Q: The binder covers a surface of strands, loops and helices on a HicB family antitoxin, from a type II toxin-antitoxin system of Euryarchaeota.

The target sequence is: MPEVLLNLKIEKLEEGGYLATSEELQGLVAQGRTIAETLEIAQDVARKLIESYQEHGDPLPFDLSETEANTKYSVKIPVGVV

The starting design, a 68-residue minibinder, is: SELDELLDELEKKGIISKKFKKKVEEEFKKLVKILKKKGGLDEDKAVKYARDILMGSLEIVVEYLLRR

Predicted complex (target, then binder):
């Protein structure tokens, strides 16, 4: 199965940690201690969510974007320092 | 429900934040609506499906959060 791209909204929590949601994949809710961990958790949650829809044989209630040839993707990545 | 009880327990134990719990509850309602409208499920099936989905997702999140 090819990779699909999701836009995540990541919010820093006042008490520490981060919350991720996606408008493209409803039901995706993840919380982690760093942005990097939150992204990792969100990927696992998203995969399980997509697998659940596919397992039940229901049409996906949302559209997911596949990667396209000759397309440049710009992303920000978290980098842990010290 | 089973989902609500688990969310309450995890929040009381400090494993998840209040905002995370609130967001799961919001996403549950959105998911039920989408499953009814786009998935063609009646409400009882949509609620059960949404609950099962979010229970599975919550297990993943909790597994990561307990790794300390």
């Amino acid at each position: 199965m090819p990779e699909v791209l999701l836009n995540l909204k990541i919010e820093k929590l006042e008490e520490g940690g981060y919350l991720a949601t996606s408008e493209e994949l409803q039901g995706l809710v993840a919380q982690g201690r760093t942005i990097a961990e939150t992204l990792e958790i969100a990927q696992d949650v998203a995969r399980k969510l997509i697998e659940s829809y596919q397992e039940h044989g229901d049409p996906l209630p949302f559209d997911l974007s596949e990667t396209e040839a000759n397309t440049k993707y710009s992303v920000k990545i978290p980098v842990g320092v010290v | 429900s089973e989902l609500d009880e688990l969310l309450d327990e995890l929040e009381k134990k400090g494993i998840i934040s209040k905002k995370f719990k609130k967001k799961v509850e919001e996403e549950f309602k959105k998911l039920v609506k989408i499953l009814k409208k786009k998935g063609g499920l009646d409400e009882d099936k949509a609620v059960k499906y949404a609950r099962d989905i979010l229970m599975g997702s919550l297990e993943i999140v909790v597994e990561y959060l307990l790794r300390r």

How do they meet?

A: The binder's second helix lies across the target's strands and loops, while its third mostly faces helical residues. Every structure and every gain, loss or tie here is computed, not measured.

Q: If the first step changes the binder's tyrosine 49 to glutamine, should we expect an improvement?

A: No, expect no meaningful change. On the third helix, the tyrosine rests against target Tyr53 and His56 and hydrogen-bonds to His56 and the Ser52 backbone. Glutamine trades all that for a hydrogen bond to target Asp58, so the ring seems dispensable. The starting design remains the current lead.

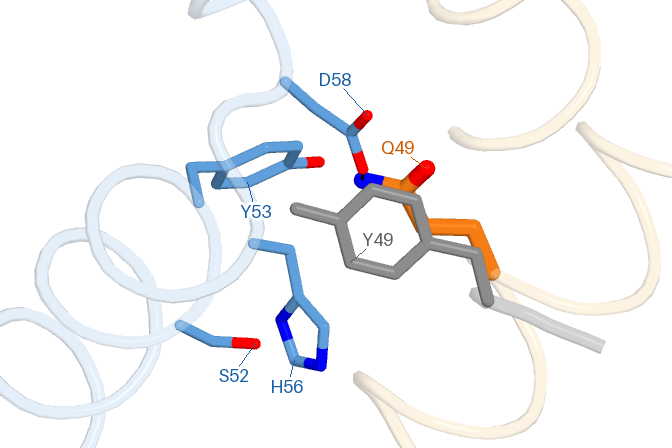
Tyrosine 49 to glutamine near target Ser52, Tyr53, His56 and Asp58, with the old side chain gray, the new one orange and the target's residues blue. These views use one predicted model apiece and draw its polar contacts as dashes; only those that persist from model to model count as bonds in the text.

Q: How does glutamate 27 to aspartate, on the second helix, affect the favourability of binding?

A: It is predicted to go up. Both acids hydrogen-bond to the backbone of target Gly27, but the shorter one leans on Gln26 and Gly27 instead of Val29. Binder Lys30 also reaches Gln26. A closer fit to this loop may help, though some packing elsewhere is lost. This becomes the current lead.

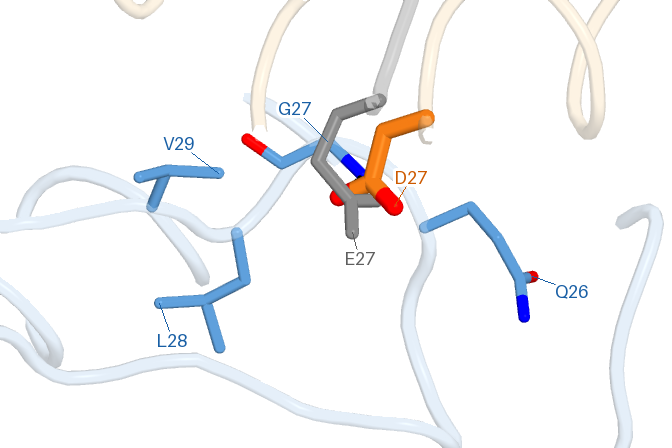
Glutamate 27 to aspartate beside target Gln26, Gly27 and Val29.

Q: Rate tyrosine 64 to arginine as positive, negative or null for affinity.

A: Null, most likely. Late in the third helix, the tyrosine lies against target Glu40, Ile41 and Asp44, hydrogen-bonding to the last. Arginine keeps the Ile41 contact and forms a salt bridge with Asp44, apparently an even trade. The tyrosine stays.

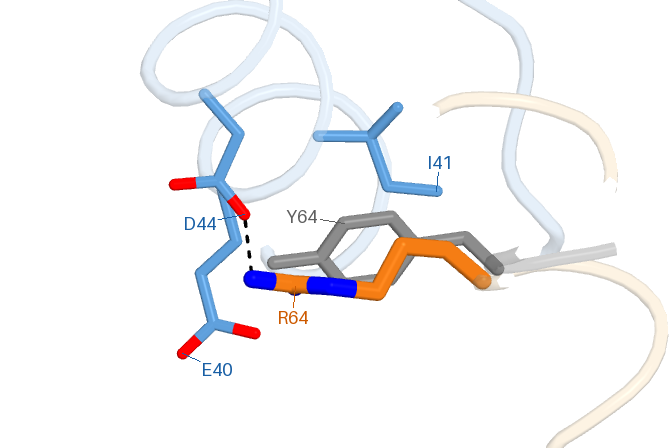
Tyrosine 64 to arginine beside target Glu40, Ile41 and Asp44.

Q: Are lysine 19 to glutamate and isoleucine 34 to valine worth making together?

A: Probably not; binding is predicted to fall. The lysine pairs with target Glu11 and touches Leu13, while the isoleucine, further along the second helix, meets Gln26 and Pro61. The variant cannot be placed reliably on the target. An acid facing Glu11 could be repelled, but the smaller valine may also contribute.

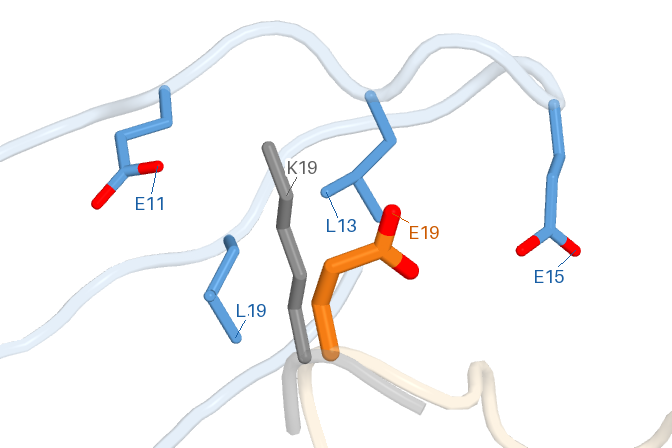
Lysine 19 to glutamate near target Glu11, Leu13 and Glu15.

Q: Should we expect an improvement from lysine 19 to asparagine with lysine 30 to glutamine?

A: No, expect a steep decline. Again there is no trustworthy model of the complex. The changes remove the charge that pairs with target Glu11 and the lysine that rests on Gln26. Both this step and the previous one lose binder Lys19, which suggests its salt bridge matters, though neither isolates it.

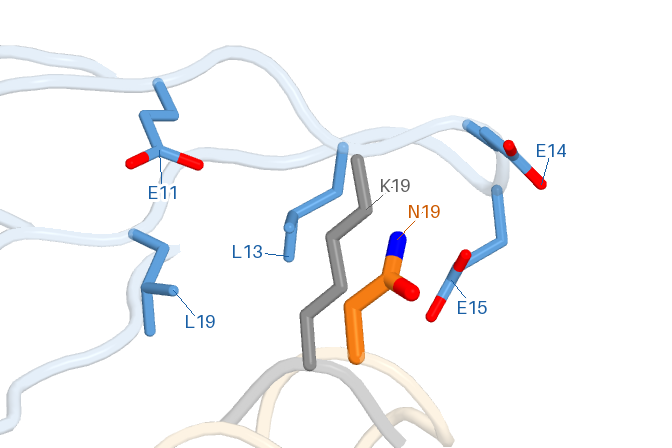
Lysine 19 to asparagine near target Glu11, Leu13 and Glu15.

Q: What does tyrosine 49 to phenylalanine do to binding?

A: It is predicted to be unaffected. In the current lead, the tyrosine touches target His56 and hydrogen-bonds to Asp58. Without the hydroxyl, that bond goes and the ring sits against Tyr53 and His56. The hydroxyl looks optional too, and the change is not kept.

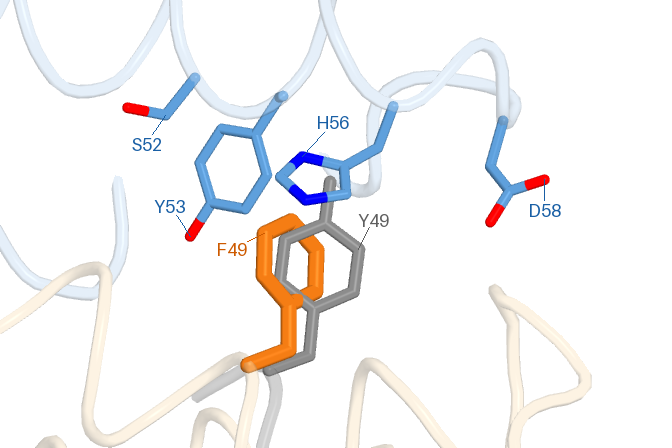
Tyrosine 49 to phenylalanine near target Tyr53, His56 and Asp58.

Q: How would you rate tyrosine 64 to glycine for affinity?

A: Null, most likely. Glycine gives up the ring's packing and the hydrogen bond to target Asp44, and only grazes the surface. Binder Leu65 now contacts target Ile41, which may compensate. The current lead stands.

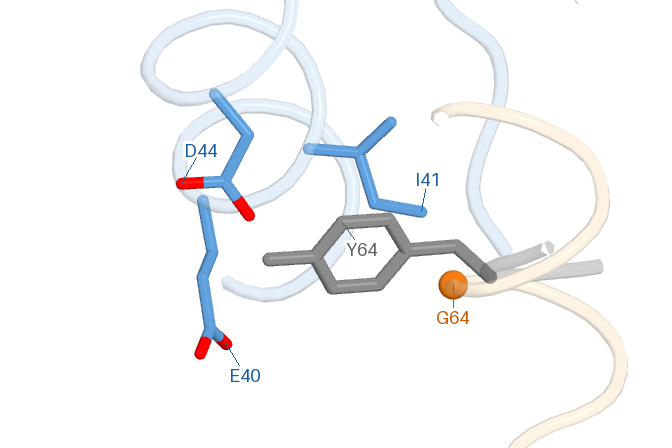
Tyrosine 64 to glycine beside target Glu40, Ile41 and Asp44.

Q: Is isoleucine 53 to leucine worthwhile, together with tyrosine 64 to lysine?

A: Not for binding; no change is expected. On the third helix, the leucine adds target Leu49 to the isoleucine's contact with Tyr53. The lysine still touches Ile41 and replaces the tyrosine's hydrogen bond with salt bridges to Glu40 and Asp44. Exposed charge pairs often gain little over contact with water, which may apply here. Neither change is kept.

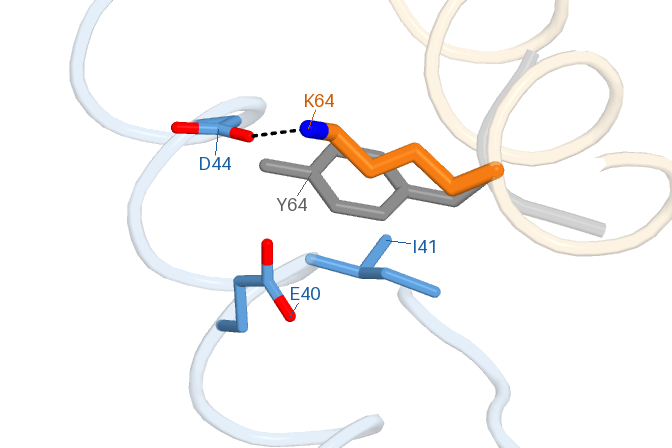
Tyrosine 64 to lysine beside target Glu40, Ile41 and Asp44.

Q: Would aspartate 27 to isoleucine, with tyrosine 49 to phenylalanine, improve the binder?

A: No, expect much the same binding. Isoleucine loses the hydrogen bond to target Gly27 and settles against Gly27 and Val29. Phenylalanine loses the bond to Asp58 and lies along Ser52, Tyr53 and His56. Nonpolar packing may offset the lost bonds, and the current lead is unchanged.

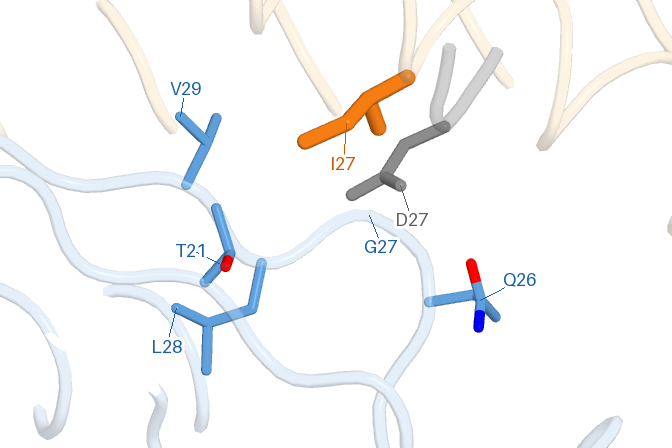
Aspartate 27 to isoleucine near target Gln26, Gly27 and Val29.

Q: How does binding respond to leucine 31 to isoleucine plus isoleucine 34 to methionine?

A: It is predicted to rise sharply. Both sit on the second helix. Position 31 touches target Gln26 before and after, while position 34 keeps Pro61 and exchanges Gln26 for Tyr53. Methionine's long, flexible side chain may fit better between the proline and the aromatic ring, but the two changes cannot be credited separately. Both enter the current lead.

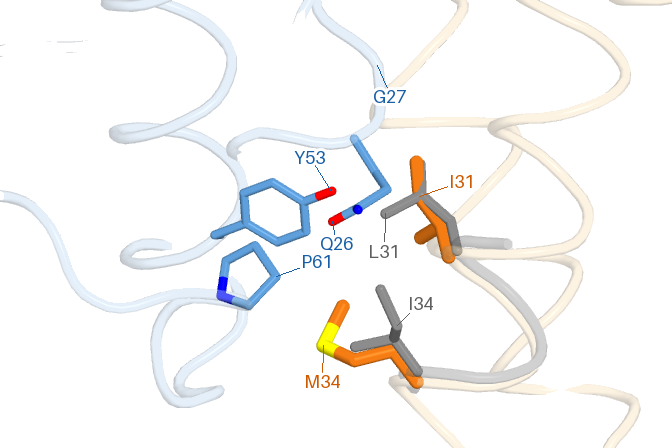
Leucine 31 to isoleucine and isoleucine 34 to methionine near target Gln26, Tyr53 and Pro61.

Q: Rate leucine 35 to phenylalanine combined with tyrosine 64 to arginine.

A: Positive for affinity, most likely. The second-helix leucine only brushes target Asp58, whereas phenylalanine reaches Tyr53, His56 and Asp58. Arginine keeps the tyrosine's Ile41 contact and forms salt bridges with Glu40 and Asp44. Arginine alone makes no difference on an earlier design, which points toward the new ring without proving it. Both join the current lead.

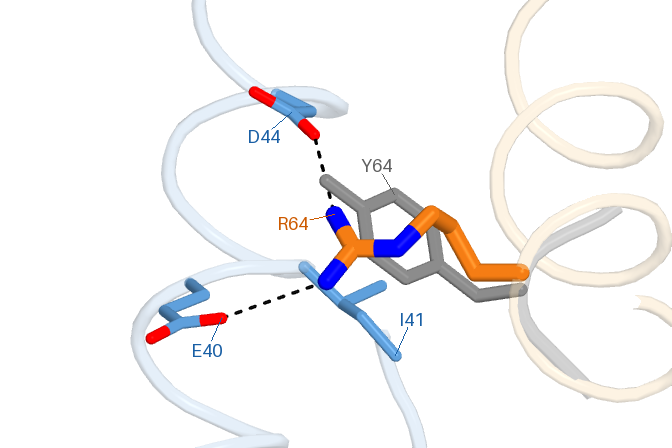
Tyrosine 64 to arginine beside target Glu40, Ile41 and Asp44.

Q: What about valine 24 to threonine with aspartate 42 to serine? Worth it?

A: Probably not; weaker binding is predicted. The second-helix valine packs against target Val29, and threonine, similar in shape but polar, hardly meets it. Position 42, in a binder loop, makes no lasting target contact either way. The lost hydrophobic contact is a plausible cause, though an effect on the loop cannot be excluded.

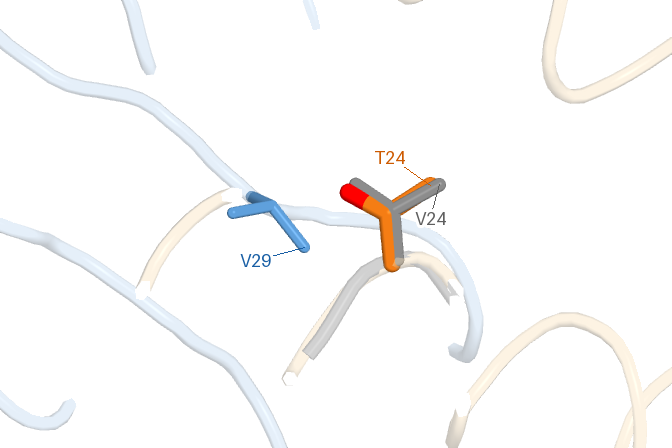
Valine 24 to threonine beside target Val29.

Q: Should lysine 30 to alanine, with arginine 64 to leucine, improve things?

A: No, expect a decline. Alanine all but loses the lysine's contact with target Gln26. Leucine touches Ile41 and Asp44 but cannot form the arginine's salt bridges, although binder Arg68 picks one up with Glu40. The earlier tolerance at position 64 casts suspicion on losing Lys30, but either change could be responsible.

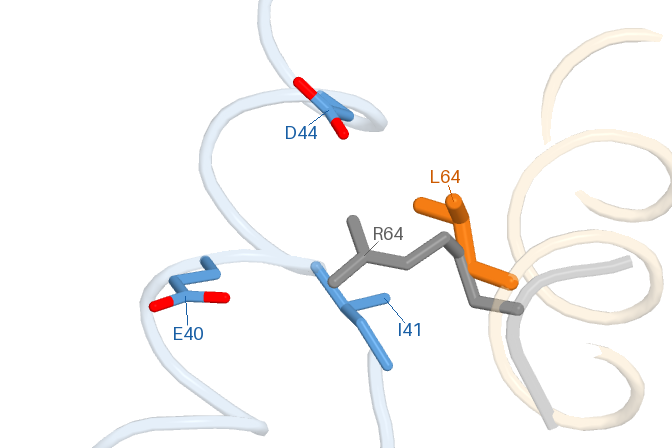
Arginine 64 to leucine beside target Glu40, Ile41 and Asp44.

Q: How is binding affected by aspartate 27 to tyrosine and methionine 34 to valine?

A: It is predicted to go down. Tyrosine spreads from target Gln26 to Val29, replacing the Gly27 hydrogen bond with bonds to the backbones of Ser22 and Leu28. Valine loses the methionine's hold on Tyr53 and Pro61, and binder Val24, Leu54 and Ser57 lose contacts too. The short valine may leave a gap, or the bulky tyrosine may shift the binder.

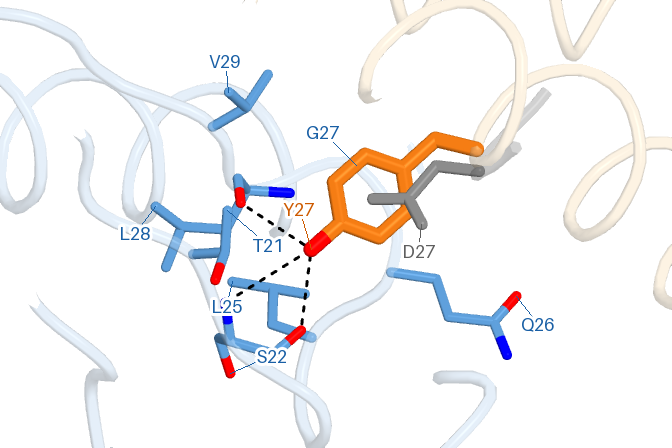
Aspartate 27 to tyrosine near target Ser22, Gln26, Gly27, Leu28 and Val29.

Q: Positive, negative or null for lysine 23 to asparagine with arginine 64 to lysine?

A: Negative for affinity, most likely. On the second helix, asparagine touches target Thr21 and Val29, just as the lysine does. At position 64, lysine keeps the Asp44 salt bridge but not the one to Glu40. That position tolerates a lot in earlier steps, so the contacts do not clearly explain the drop.

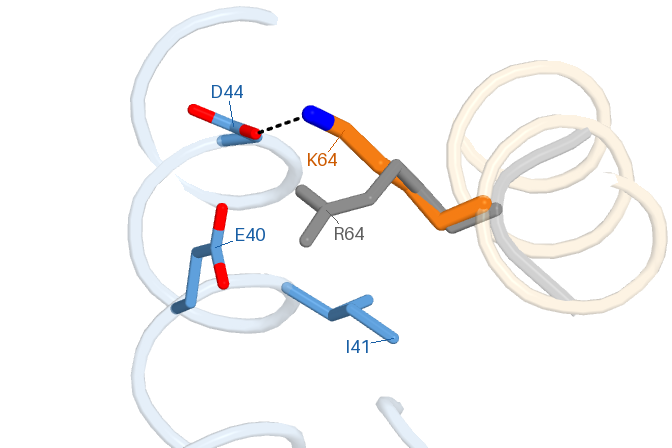
Arginine 64 to lysine beside target Glu40, Ile41 and Asp44.

Q: Is aspartate 27 to glutamate worth trying?

A: Not for binding; no change is expected. Glutamate keeps the hydrogen bond to target Gly27 and loses the Gln26 contact. Aspartate's earlier advantage therefore seems to depend on the surrounding design. It stays in the current lead.

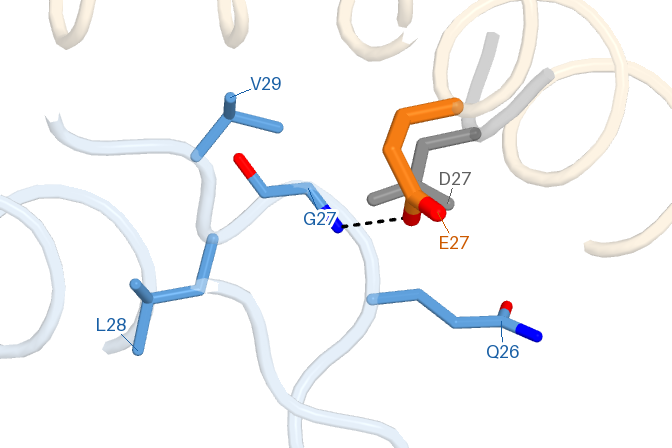
Aspartate 27 to glutamate near target Gln26, Gly27 and Val29.

Q: Should we expect an improvement from valine 61 to glutamine?

A: No, expect no meaningful change. This third-helix valine only skims the target. Glutamine reaches Ala30 and Gln31 and hydrogen-bonds to the Gln31 backbone, but the cost of drawing an amide out of water may cancel that. The valine stays.

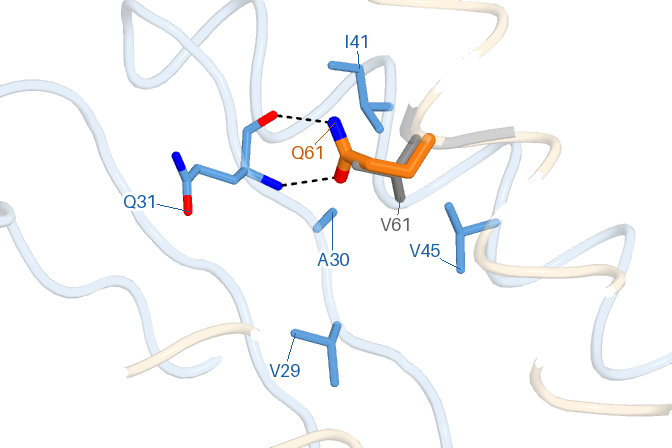
Valine 61 to glutamine near target Ala30, Gln31, Ile41 and Val45.

Q: Which design comes out best overall?

A: The current lead, which is predicted to bind far better than the start, with a confidently modelled interface. It carries glutamate 27 to aspartate, leucine 31 to isoleucine, isoleucine 34 to methionine, leucine 35 to phenylalanine and tyrosine 64 to arginine.

Its sequence is: SELDELLDELEKKGIISKKFKKKVEEDFKKIVKMFKKKGGLDEDKAVKYARDILMGSLEIVVERLLRR

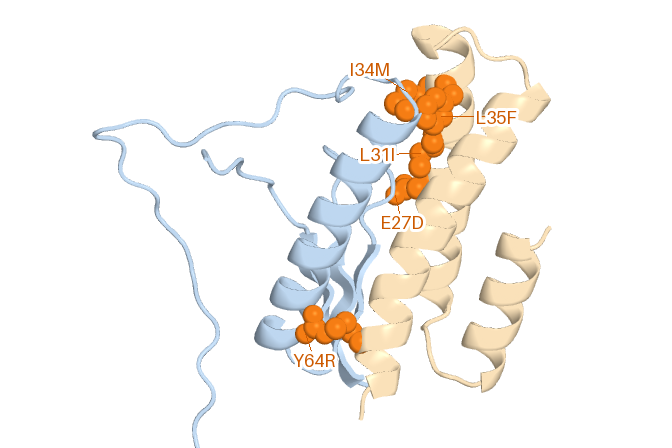
The whole final complex, with the target pale blue, the binder pale orange and the side chains that differ from the start as orange spheres.

Q: So what does this target want from a binder?

A: The predictions favor nonpolar side chains around target Tyr53, His56 and Pro61, supplied by binder Ile31, Met34 and Phe35. They also favor keeping binder Lys19 opposite target Glu11, Val24 and Lys23 against Val29, and Lys30 against Gln26, although all this evidence comes from paired changes. Binder Ser17 and Phe20 on the target's strands, and Ile60 on its helix, contribute modelled contacts but are never varied.

Either acid at binder position 27 can bond to the target's Gly27 backbone. Arginine at 64 suits target Glu40 and Asp44, though that position, like 49 and 61, tolerates other residues. The predictions argue against removing the positive charge at 19, making 24 polar, shortening 23 or 30, or putting valine at 34, and they suggest that an extra hydrogen bond or salt bridge is not enough by itself.